Substitutions in a minibinder against an Oxalobacter AAA family ATPase

The target was an AAA family ATPase from Oxalobacter aliiformigenes.

Target sequence: MSTNYLPVILSGGPGSGKTTLLNELARRGYACVAEAAREIIREQIATQGDALPWKNRRRYTAIMLKRTIADFDRYREQGGLFFFDRGIPDTLAYARLIRLYLDKHSRHEALARRYVPTVFLLPPWKSIYTKDTERRQNFTMAVRTFCIMDKTYRELGYRIIVLPKDDPAGRADRLLQWIRE

Starting binder: MTEEKIQQLLAFIGNNLDEYPETADFLYDMYESGEITDEQLLRLLKEILKASGVDYDDFDFDDDEQ

Predicted starting complex, target first:
């Protein structure tokens, strides 16, 4: 059993460069863990299930929480450094948004899994959103989402490091420097 | 024709709905990869519209004559 499990969360919305950063980290040989959402949606479509965000969002969220916890545990057994494309806190934030009640045991199980205490949050890029009125409204929503993410992580006891806009190599360098201390 | 309607629905979802744009983009990726058909994609996008209070039958497509 490894005692050096380092599960690092990267979080951010569309237009933040998160996918490009994760691809760069993977290119450098780091292990990256995809968000469970796509796998769940693919499974539900293939089995004609209703646990989809637009159909039964409560069941979708419950499955997401279980899968996200399972992913955390699976990679803990392997040990080492993992970059997670969002994590349990993002699912807890969504559960709260849709008013999904979590019993005491489920809440305890979710909160007991602690990622590396510093979360890396990627802000939306203003230049993507400033070209017209419709895009300016989308940027306002993206900023609001970023603030909600920041608040959620802080309420759960995480420190937030905002990764400023940069090319993917520069962002990866900055991130890895933080992890080395 | 069907592809044109799909693109207009994707644009509408991306511009007007808060929750579903990333999901709609993923569904389109599944279609592009061959995992689902255009009929399945159109059905799924109709479901998203319905969940958002938008009636697909009332949706005004720009290029009906094309």
């Amino acid at each position: 059993m490894s005692t050096n499990y380092l599960p690092v969360i990267l979080s951010g919305g569309p237009g933040s460069g998160k996918t490009t950063l994760l691809n760069e980290l993977a290119r450098r040989g780091y292990a990256c863990v995809a968000e469970a959402a796509r796998e769940i949606i693919r499974e539900q479509i293939a089995t004609q299930g209703d646990a989809l965000p637009w159909k039964n969002r409560r069941r979708y969220t419950a499955i997401m929480l279980k899968r996200t916890i399972a992913d955390f545990d699976r990679y803990r057994e392997q040990g080492g450094l993992f970059f997670f494309d969002r994590g349990i806190p993002d699912t807890l934030a969504y559960a709260r948004l849709i008013r999904l009640y979590l019993d005491k045991h489920s809440r305890h199980e979710a909160l007991a899994r602690r990622y590396v205490p510093t979360v890396f949050l990627l802000p939306p890029w203003k230049s993507i959103y400033t070209k017209d009125t419709e895009r300016r409204q989308n940027f306002t929503m993206a900023v609001r989402t970023f603030c909600i993410m920041d608040k959620t992580y802080r309420e759960l006891g995480y420190r937030i490091i905002v990764l400023p806009k940069d090319d993917p190599a520069g962002r990866a360098d900055r991130l890895l420097q933080w992890i080395r201390e | 024709m069907t592809e044109e309607k799909i693109q207009q629905l994707l644009a509408f979802i991306g511009n007007n709905l808060d929750e579903y744009p990333e999901t709609a983009d993923f569904l389109y990726d599944m279609y592009e990869s061959g995992e689902i058909t255009d009929e399945q994609l159109l059905r799924l996008l109709k479901e998203i519209l319905k969940a958002s209070g938008v009636d697909y039958d009332d949706f005004d497509f720009d290029d009906d004559e094309q």

Nothing here was measured: all structures and binding effects were computational predictions.

With glutamate 19 to tyrosine, glutamate 22 to alanine and glutamate 35 to tryptophan, the binder was predicted to bind far less tightly than the starting design, the initial incumbent. The mutant could not be placed reliably. The three glutamates had formed salt bridges with the target's Arg57, Arg86 and Arg42, respectively, so losing them together probably cost too much charge pairing.

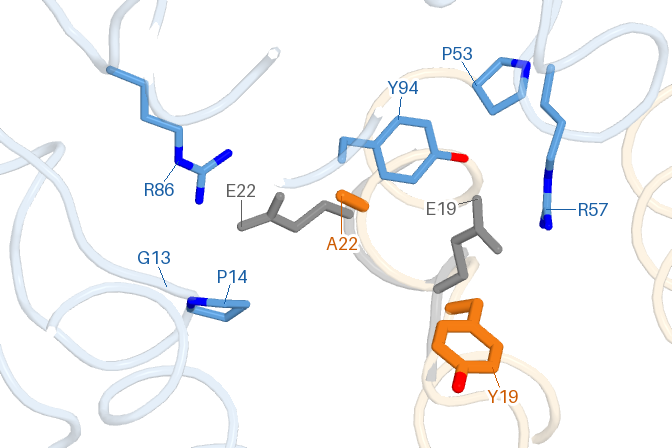
Glutamate 19 to tyrosine and glutamate 22 to alanine, overlaid on the earlier pose near target Arg57, Arg86 and Tyr94, with old side chains gray, new ones orange and target residues blue. The close-ups each come from a single predicted structure, whose polar contacts are dashed; a bond that most other predictions lack is treated as absent in the text.

In the mutant combining leucine 27 to methionine, isoleucine 36 to histidine and glutamate 47 to asparagine, the modelled interaction was greatly weakened. No trustworthy pose emerged. Leu27 had rested against the target's Trp54, while Ile36 only grazed its Ile45. Glu47 had hydrogen-bonded to Trp54 and paired with target Lys55, a salt bridge that neutral asparagine cannot make.

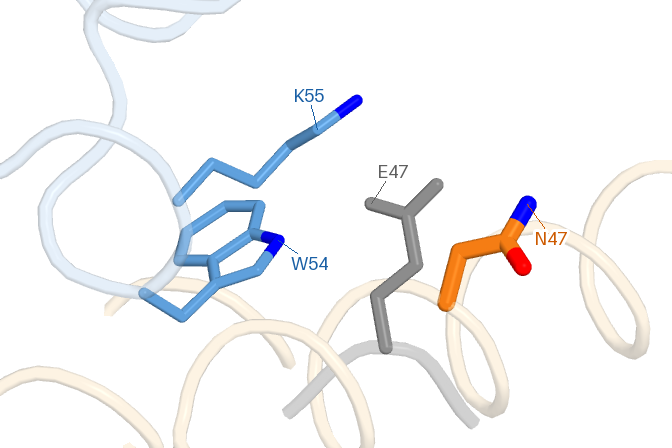
Glutamate 47 to asparagine, overlaid on the earlier pose beside target Trp54 and Lys55.

For aspartate 29 to glutamate plus methionine 30 to phenylalanine, the predicted binding strength grew. Both sit in the binder's second helix. Glu29 kept the salt bridge to target Arg38. Met30 had touched the target's Arg42 and Ile45, and Phe30 also reached Arg38 and Ile41, plausibly because a broad ring covers isoleucines and arginine stems well. The binder's Phe26 also picked up target Ala37. This mutant became the incumbent.

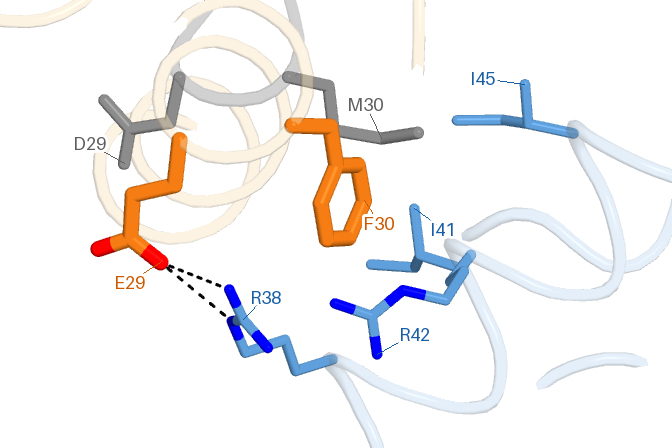
Aspartate 29 to glutamate and methionine 30 to phenylalanine, with target Arg38, Ile41, Arg42 and Ile45.

Asparagine 15 to tyrosine with leucine 27 to glutamate came out far behind the incumbent in the predictions. Its placement was uncertain. Asn15, in the first helix, had made a backbone hydrogen bond with target Asn138. Glu27 put a charge where leucine had met the target's Trp54 ring, which was probably costly, though the tyrosine may have contributed.

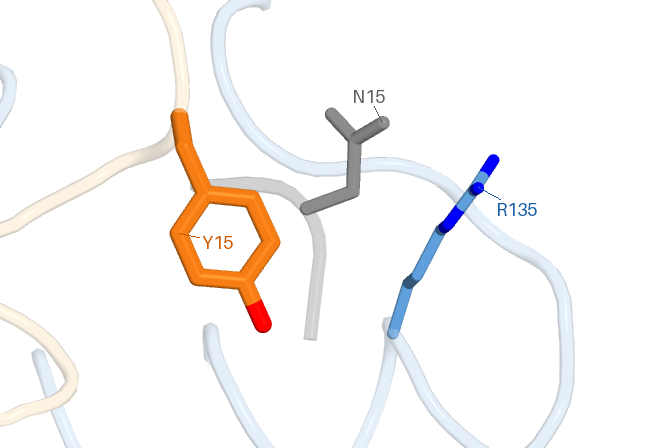
Asparagine 15 to tyrosine, overlaid on the earlier pose near target Arg135.

With aspartate 18 to tyrosine and phenylalanine 26 to tyrosine, the binder appeared to bind more tightly in the model. Asp18, in the second helix, had touched only the target's Met141, whereas Tyr18 spread across Pro14, Asn138, Met141, Ala142 and Thr145, a largely nonpolar patch suited to a ring. Tyr26 kept phenylalanine's contacts with target Ala37, Arg38 and Ile41. That suggested position 18 mattered more, although neither substitution was tried alone. Both were carried forward.

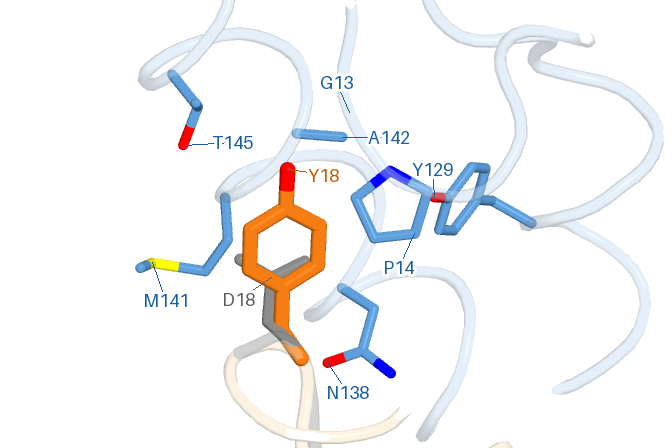
Aspartate 18 to tyrosine among target Pro14, Asn138, Met141, Ala142 and Thr145.

In the glutamine 8 to isoleucine and phenylalanine 30 to methionine mutant, the computed interaction was weakened. Position 8 had no lasting target contact either way. Met30 gave up the target's Arg38 and Ile41, the likely cost, even though the binder's Asn15 gained a contact with Arg135.

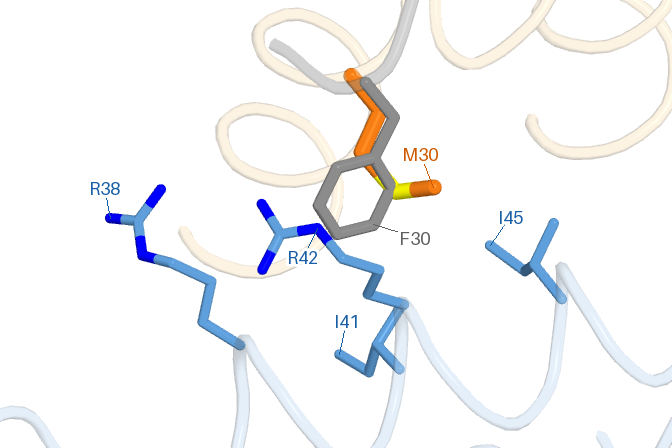
Phenylalanine 30 to methionine beside target Arg38, Ile41, Arg42 and Ile45.

For glutamate 19 to methionine with phenylalanine 30 to methionine, the expected binding strength shrank. Met19 traded a salt bridge to target Arg57 and a hydrogen bond to Tyr94 for nonpolar contact with Tyr94 and Leu97. Met30 again lost Arg38 and Ile41, and this shared loss suggested that the ring mattered.

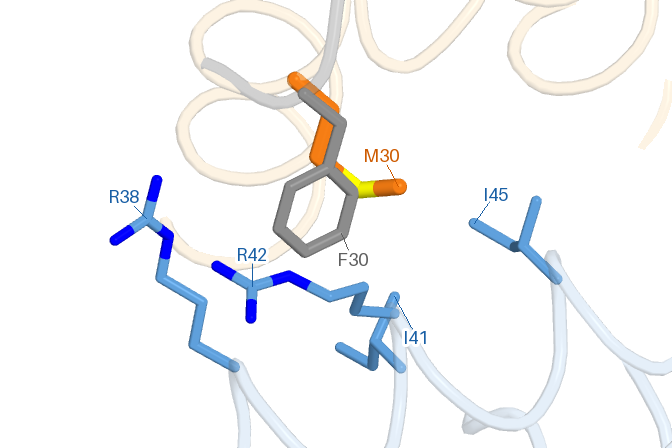
Phenylalanine 30 to methionine against target Arg38, Ile41, Arg42 and Ile45.

Glutamate 19 to glutamine plus glutamate 47 to lysine was predicted to fall far behind the incumbent. Gln19 held neither the target's Arg57 nor its Tyr94. In the third helix, Lys47 lost the hydrogen bond to target Trp54 and put a positive charge beside Lys55, presumably turning attraction into repulsion.

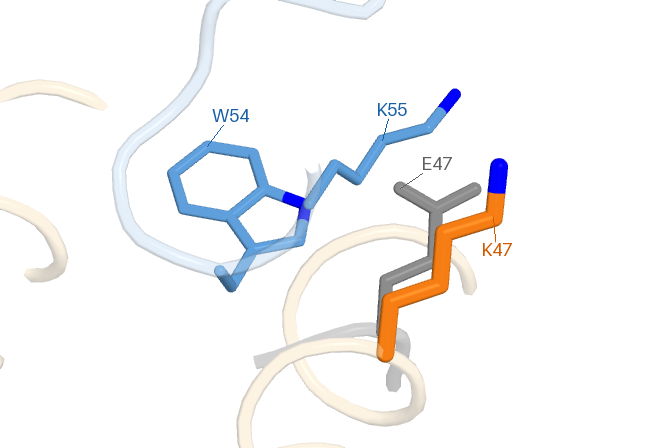
Glutamate 47 to lysine near target Trp54 and Lys55.

With glutamate 29 to aspartate and isoleucine 48 to valine, the binder was expected to bind less tightly. Asp29 still formed a salt bridge with target Arg38 and also lay against it, while Val48 still touched Trp54. Both side chains were shorter, but the contacts did not explain the drop.

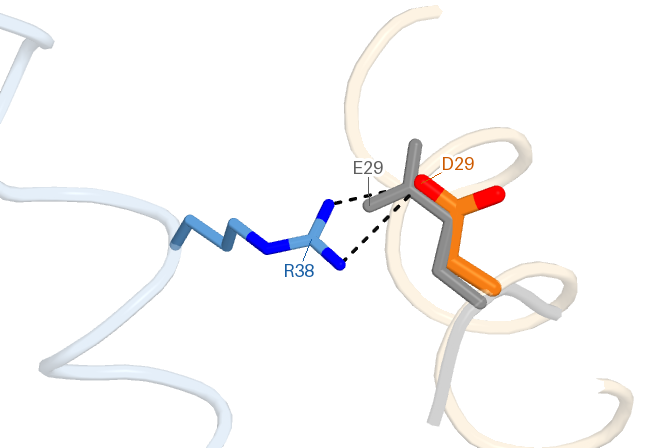
Glutamate 29 to aspartate beside target Arg38.

In the mutant carrying glutamate 29 to glutamine and glutamate 47 to tyrosine, the predicted interaction was sharply weakened. The model found no dependable arrangement. Neither replacement was charged, so the salt bridges to the target's Arg38 and Lys55 were both forfeited, a likely cause.

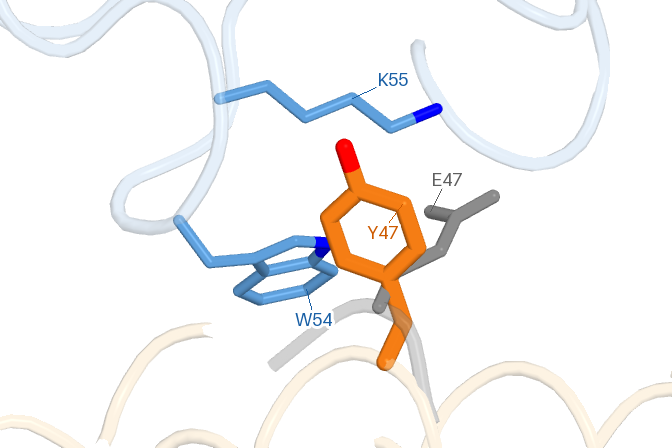
Glutamate 47 to tyrosine with target Trp54 and Lys55.

For glutamate 22 to phenylalanine, glutamate 29 to threonine and glutamate 47 to tryptophan, the computed binding strength shrank drastically. The pose was again unreliable. Glu22 had sat near the target's own Glu35, but any relief from that repulsion apparently could not offset losing the partners of target Arg86, Arg38 and Lys55.

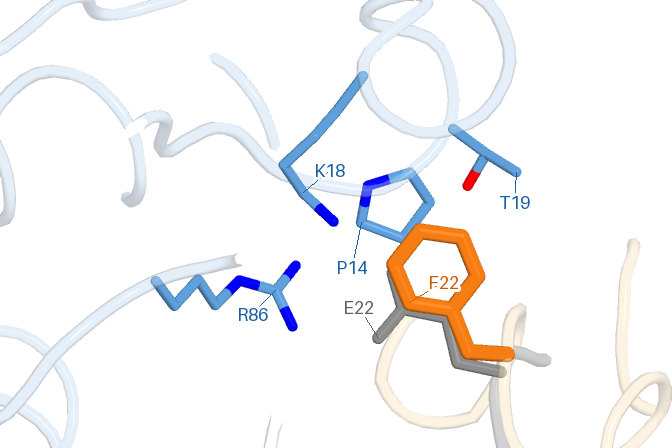
Glutamate 22 to phenylalanine, overlaid on the earlier pose near target Pro14, Lys18 and Arg86.

Glycine 14 to histidine, proline 21 to alanine and serine in place of alanine 24 together came out ahead of the incumbent in the predictions. His14 gained a backbone hydrogen bond with target Asn138, while positions 21 and 24 stayed out of steady contact. Replacing glycine and proline may have steadied the first and second helices, but no substitution was isolated. All three entered the incumbent.

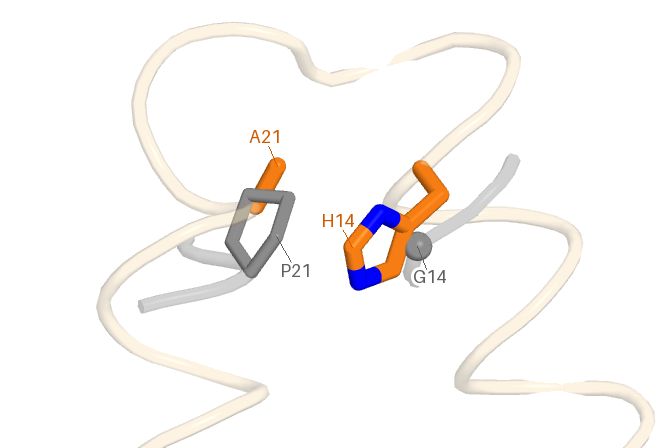
Glycine 14 to histidine and proline 21 to alanine, with no target residue near enough to draw.

With histidine 14 to tyrosine, tyrosine 20 to lysine and glutamate 29 to tyrosine, the modelled binder held the target far less tightly. Tyr20 had lain against the target's Pro53 and Trp54 and hydrogen-bonded to Arg57, whereas Lys20 merely brushed Trp54. Tyr29 touched target Arg38 without a salt bridge, and Tyr14 only grazed Ile128 and Asn138, losing the backbone bond. Any of these could have contributed.

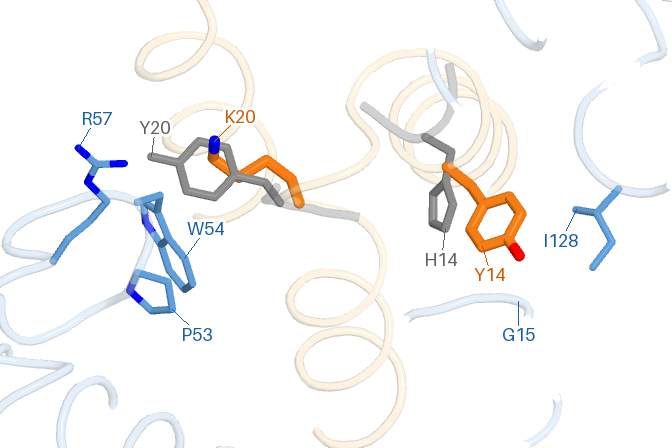
Tyrosine 20 to lysine and histidine 14 to tyrosine, with target Pro53, Trp54, Arg57 and Ile128.

In the mutant with glutamate 3 to lysine, glutamine 8 to isoleucine and threonine 23 to isoleucine, the predicted interaction was roughly preserved. Positions 3 and 8 made no stable target contact. Ile23 added the target's Ile41 and Pro53 to threonine's contact with Trp54, but the binder's Tyr26 lost Ile41, perhaps cancelling the benefit. The incumbent stayed.

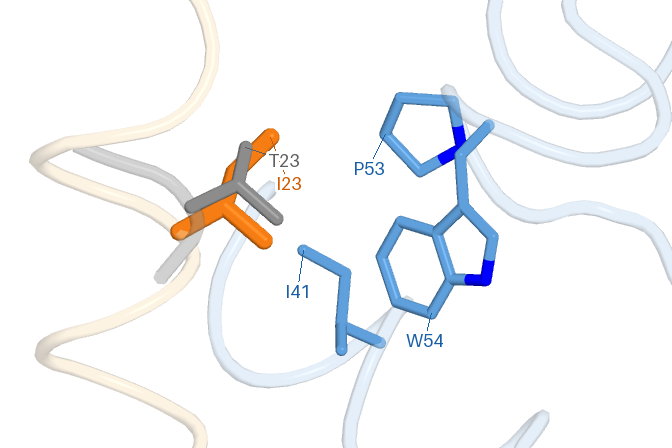
Threonine 23 to isoleucine among target Ile41, Pro53 and Trp54.

For tyrosine 20 to threonine with glutamate 29 to leucine, the expected binding strength fell steeply. Thr20, probably too short, lost the target's Pro53, Trp54 and Arg57, and uncharged Leu29 scarcely reached Arg38. A new hydrogen bond from the binder's Tyr26 to target Glu35 did not compensate.

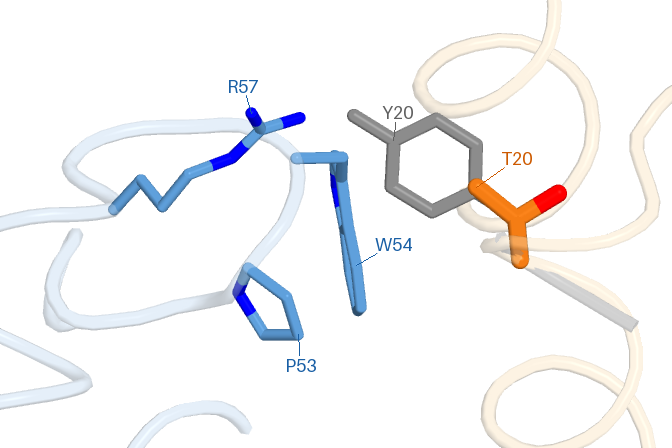
Tyrosine 20 to threonine near target Pro53, Trp54 and Arg57.

Histidine 14 to leucine, glutamate 22 to tyrosine and tyrosine 26 to glutamate finished far behind the incumbent in the model. The pose shifted. Leu14 swapped its bond to target Asn138 for contact with Pro14, and Tyr22 gained broad contact, including Tyr94, Leu97 and Met149, but lost the Arg86 salt bridge. Glu26 hydrogen-bonded to target Tyr60 but left Arg38 and Ile41 and approached the target's like-charged Glu35. The binder's Leu27 also came off Trp54, so the new contacts seemed to cost established ones.

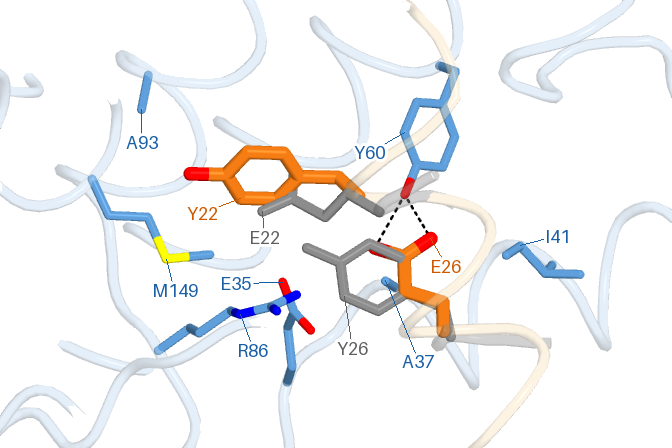
Glutamate 22 to tyrosine and tyrosine 26 to glutamate, with the old binder overlaid on the new pose near target Glu35, Ala37, Tyr60 and Arg86.

With histidine 14 to lysine, glutamine 40 to leucine and glutamate 65 to alanine, the binder was predicted to bind about as tightly. Lys14 kept the backbone bond to target Asn138, which evidently did not require histidine. Leu40 only skimmed the target's Ile45, and position 65 in the tail made no lasting contact. None was adopted.

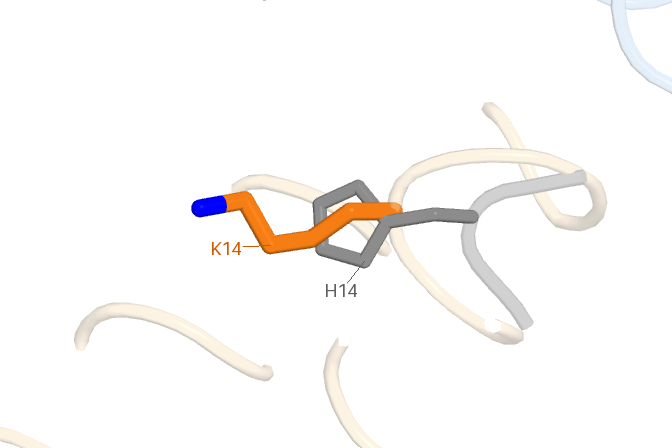
Histidine 14 to lysine, with no target residue close enough to show.

In the glutamate 19 to methionine and aspartate 62 to glutamate mutant, the computed interaction was essentially preserved. By then Glu19 only brushed target Arg57, so there was probably little to lose, and Met19 only brushed Tyr94. Position 62 had no steady contact either way. The incumbent was retained.

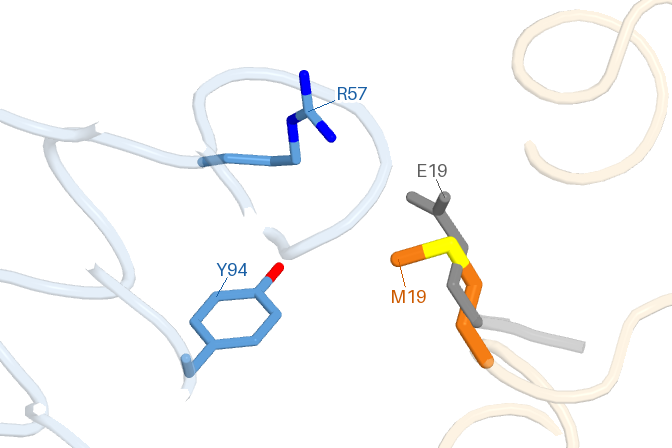
Glutamate 19 to methionine near target Arg57 and Tyr94.

The best design overall carried His14, Tyr18, Ala21, Ser24, Tyr26, Glu29 and Phe30. It was predicted to bind far better than the start, with a confidently modelled interface.

Final binder: MTEEKIQQLLAFIHNNLYEYAETSDYLYEFYESGEITDEQLLRLLKEILKASGVDYDDFDFDDDEQ

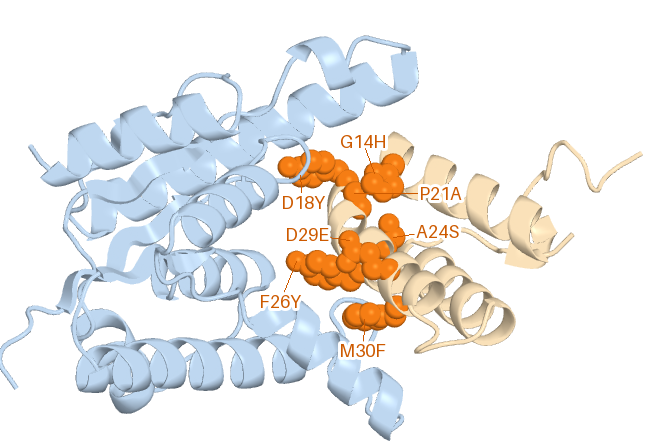
The whole final complex, with the target pale blue, the binder pale orange and the side chains that differ from the start as orange spheres.

The predictions favored aromatic side chains along the binder's second helix: Tyr18 on the target's Pro14, Met141 and Ala142, Tyr20 on Pro53 and Trp54, and Tyr26 and Phe30 on the helix running from Ala37 to Ile45. The target's Trp54 was best left surrounded by the binder's Thr23, Leu27, Ile48 and Ala51, while positions 14 and 15 held target Asn138 through backbone hydrogen bonds.

They also favored acids at binder positions 22, 29, 35 and 47, facing the target's Arg86, Arg38, Arg42 and Lys55. Every mutant that removed one of these charges fared far worse, though always alongside other substitutions. Position 19 in the later design, the early first helix and the tail looked tolerant. The changes to avoid were neutralizing or reversing those acids, giving up the rings at 20, 26 or 30, and placing a charge at 27 against the target's Trp54.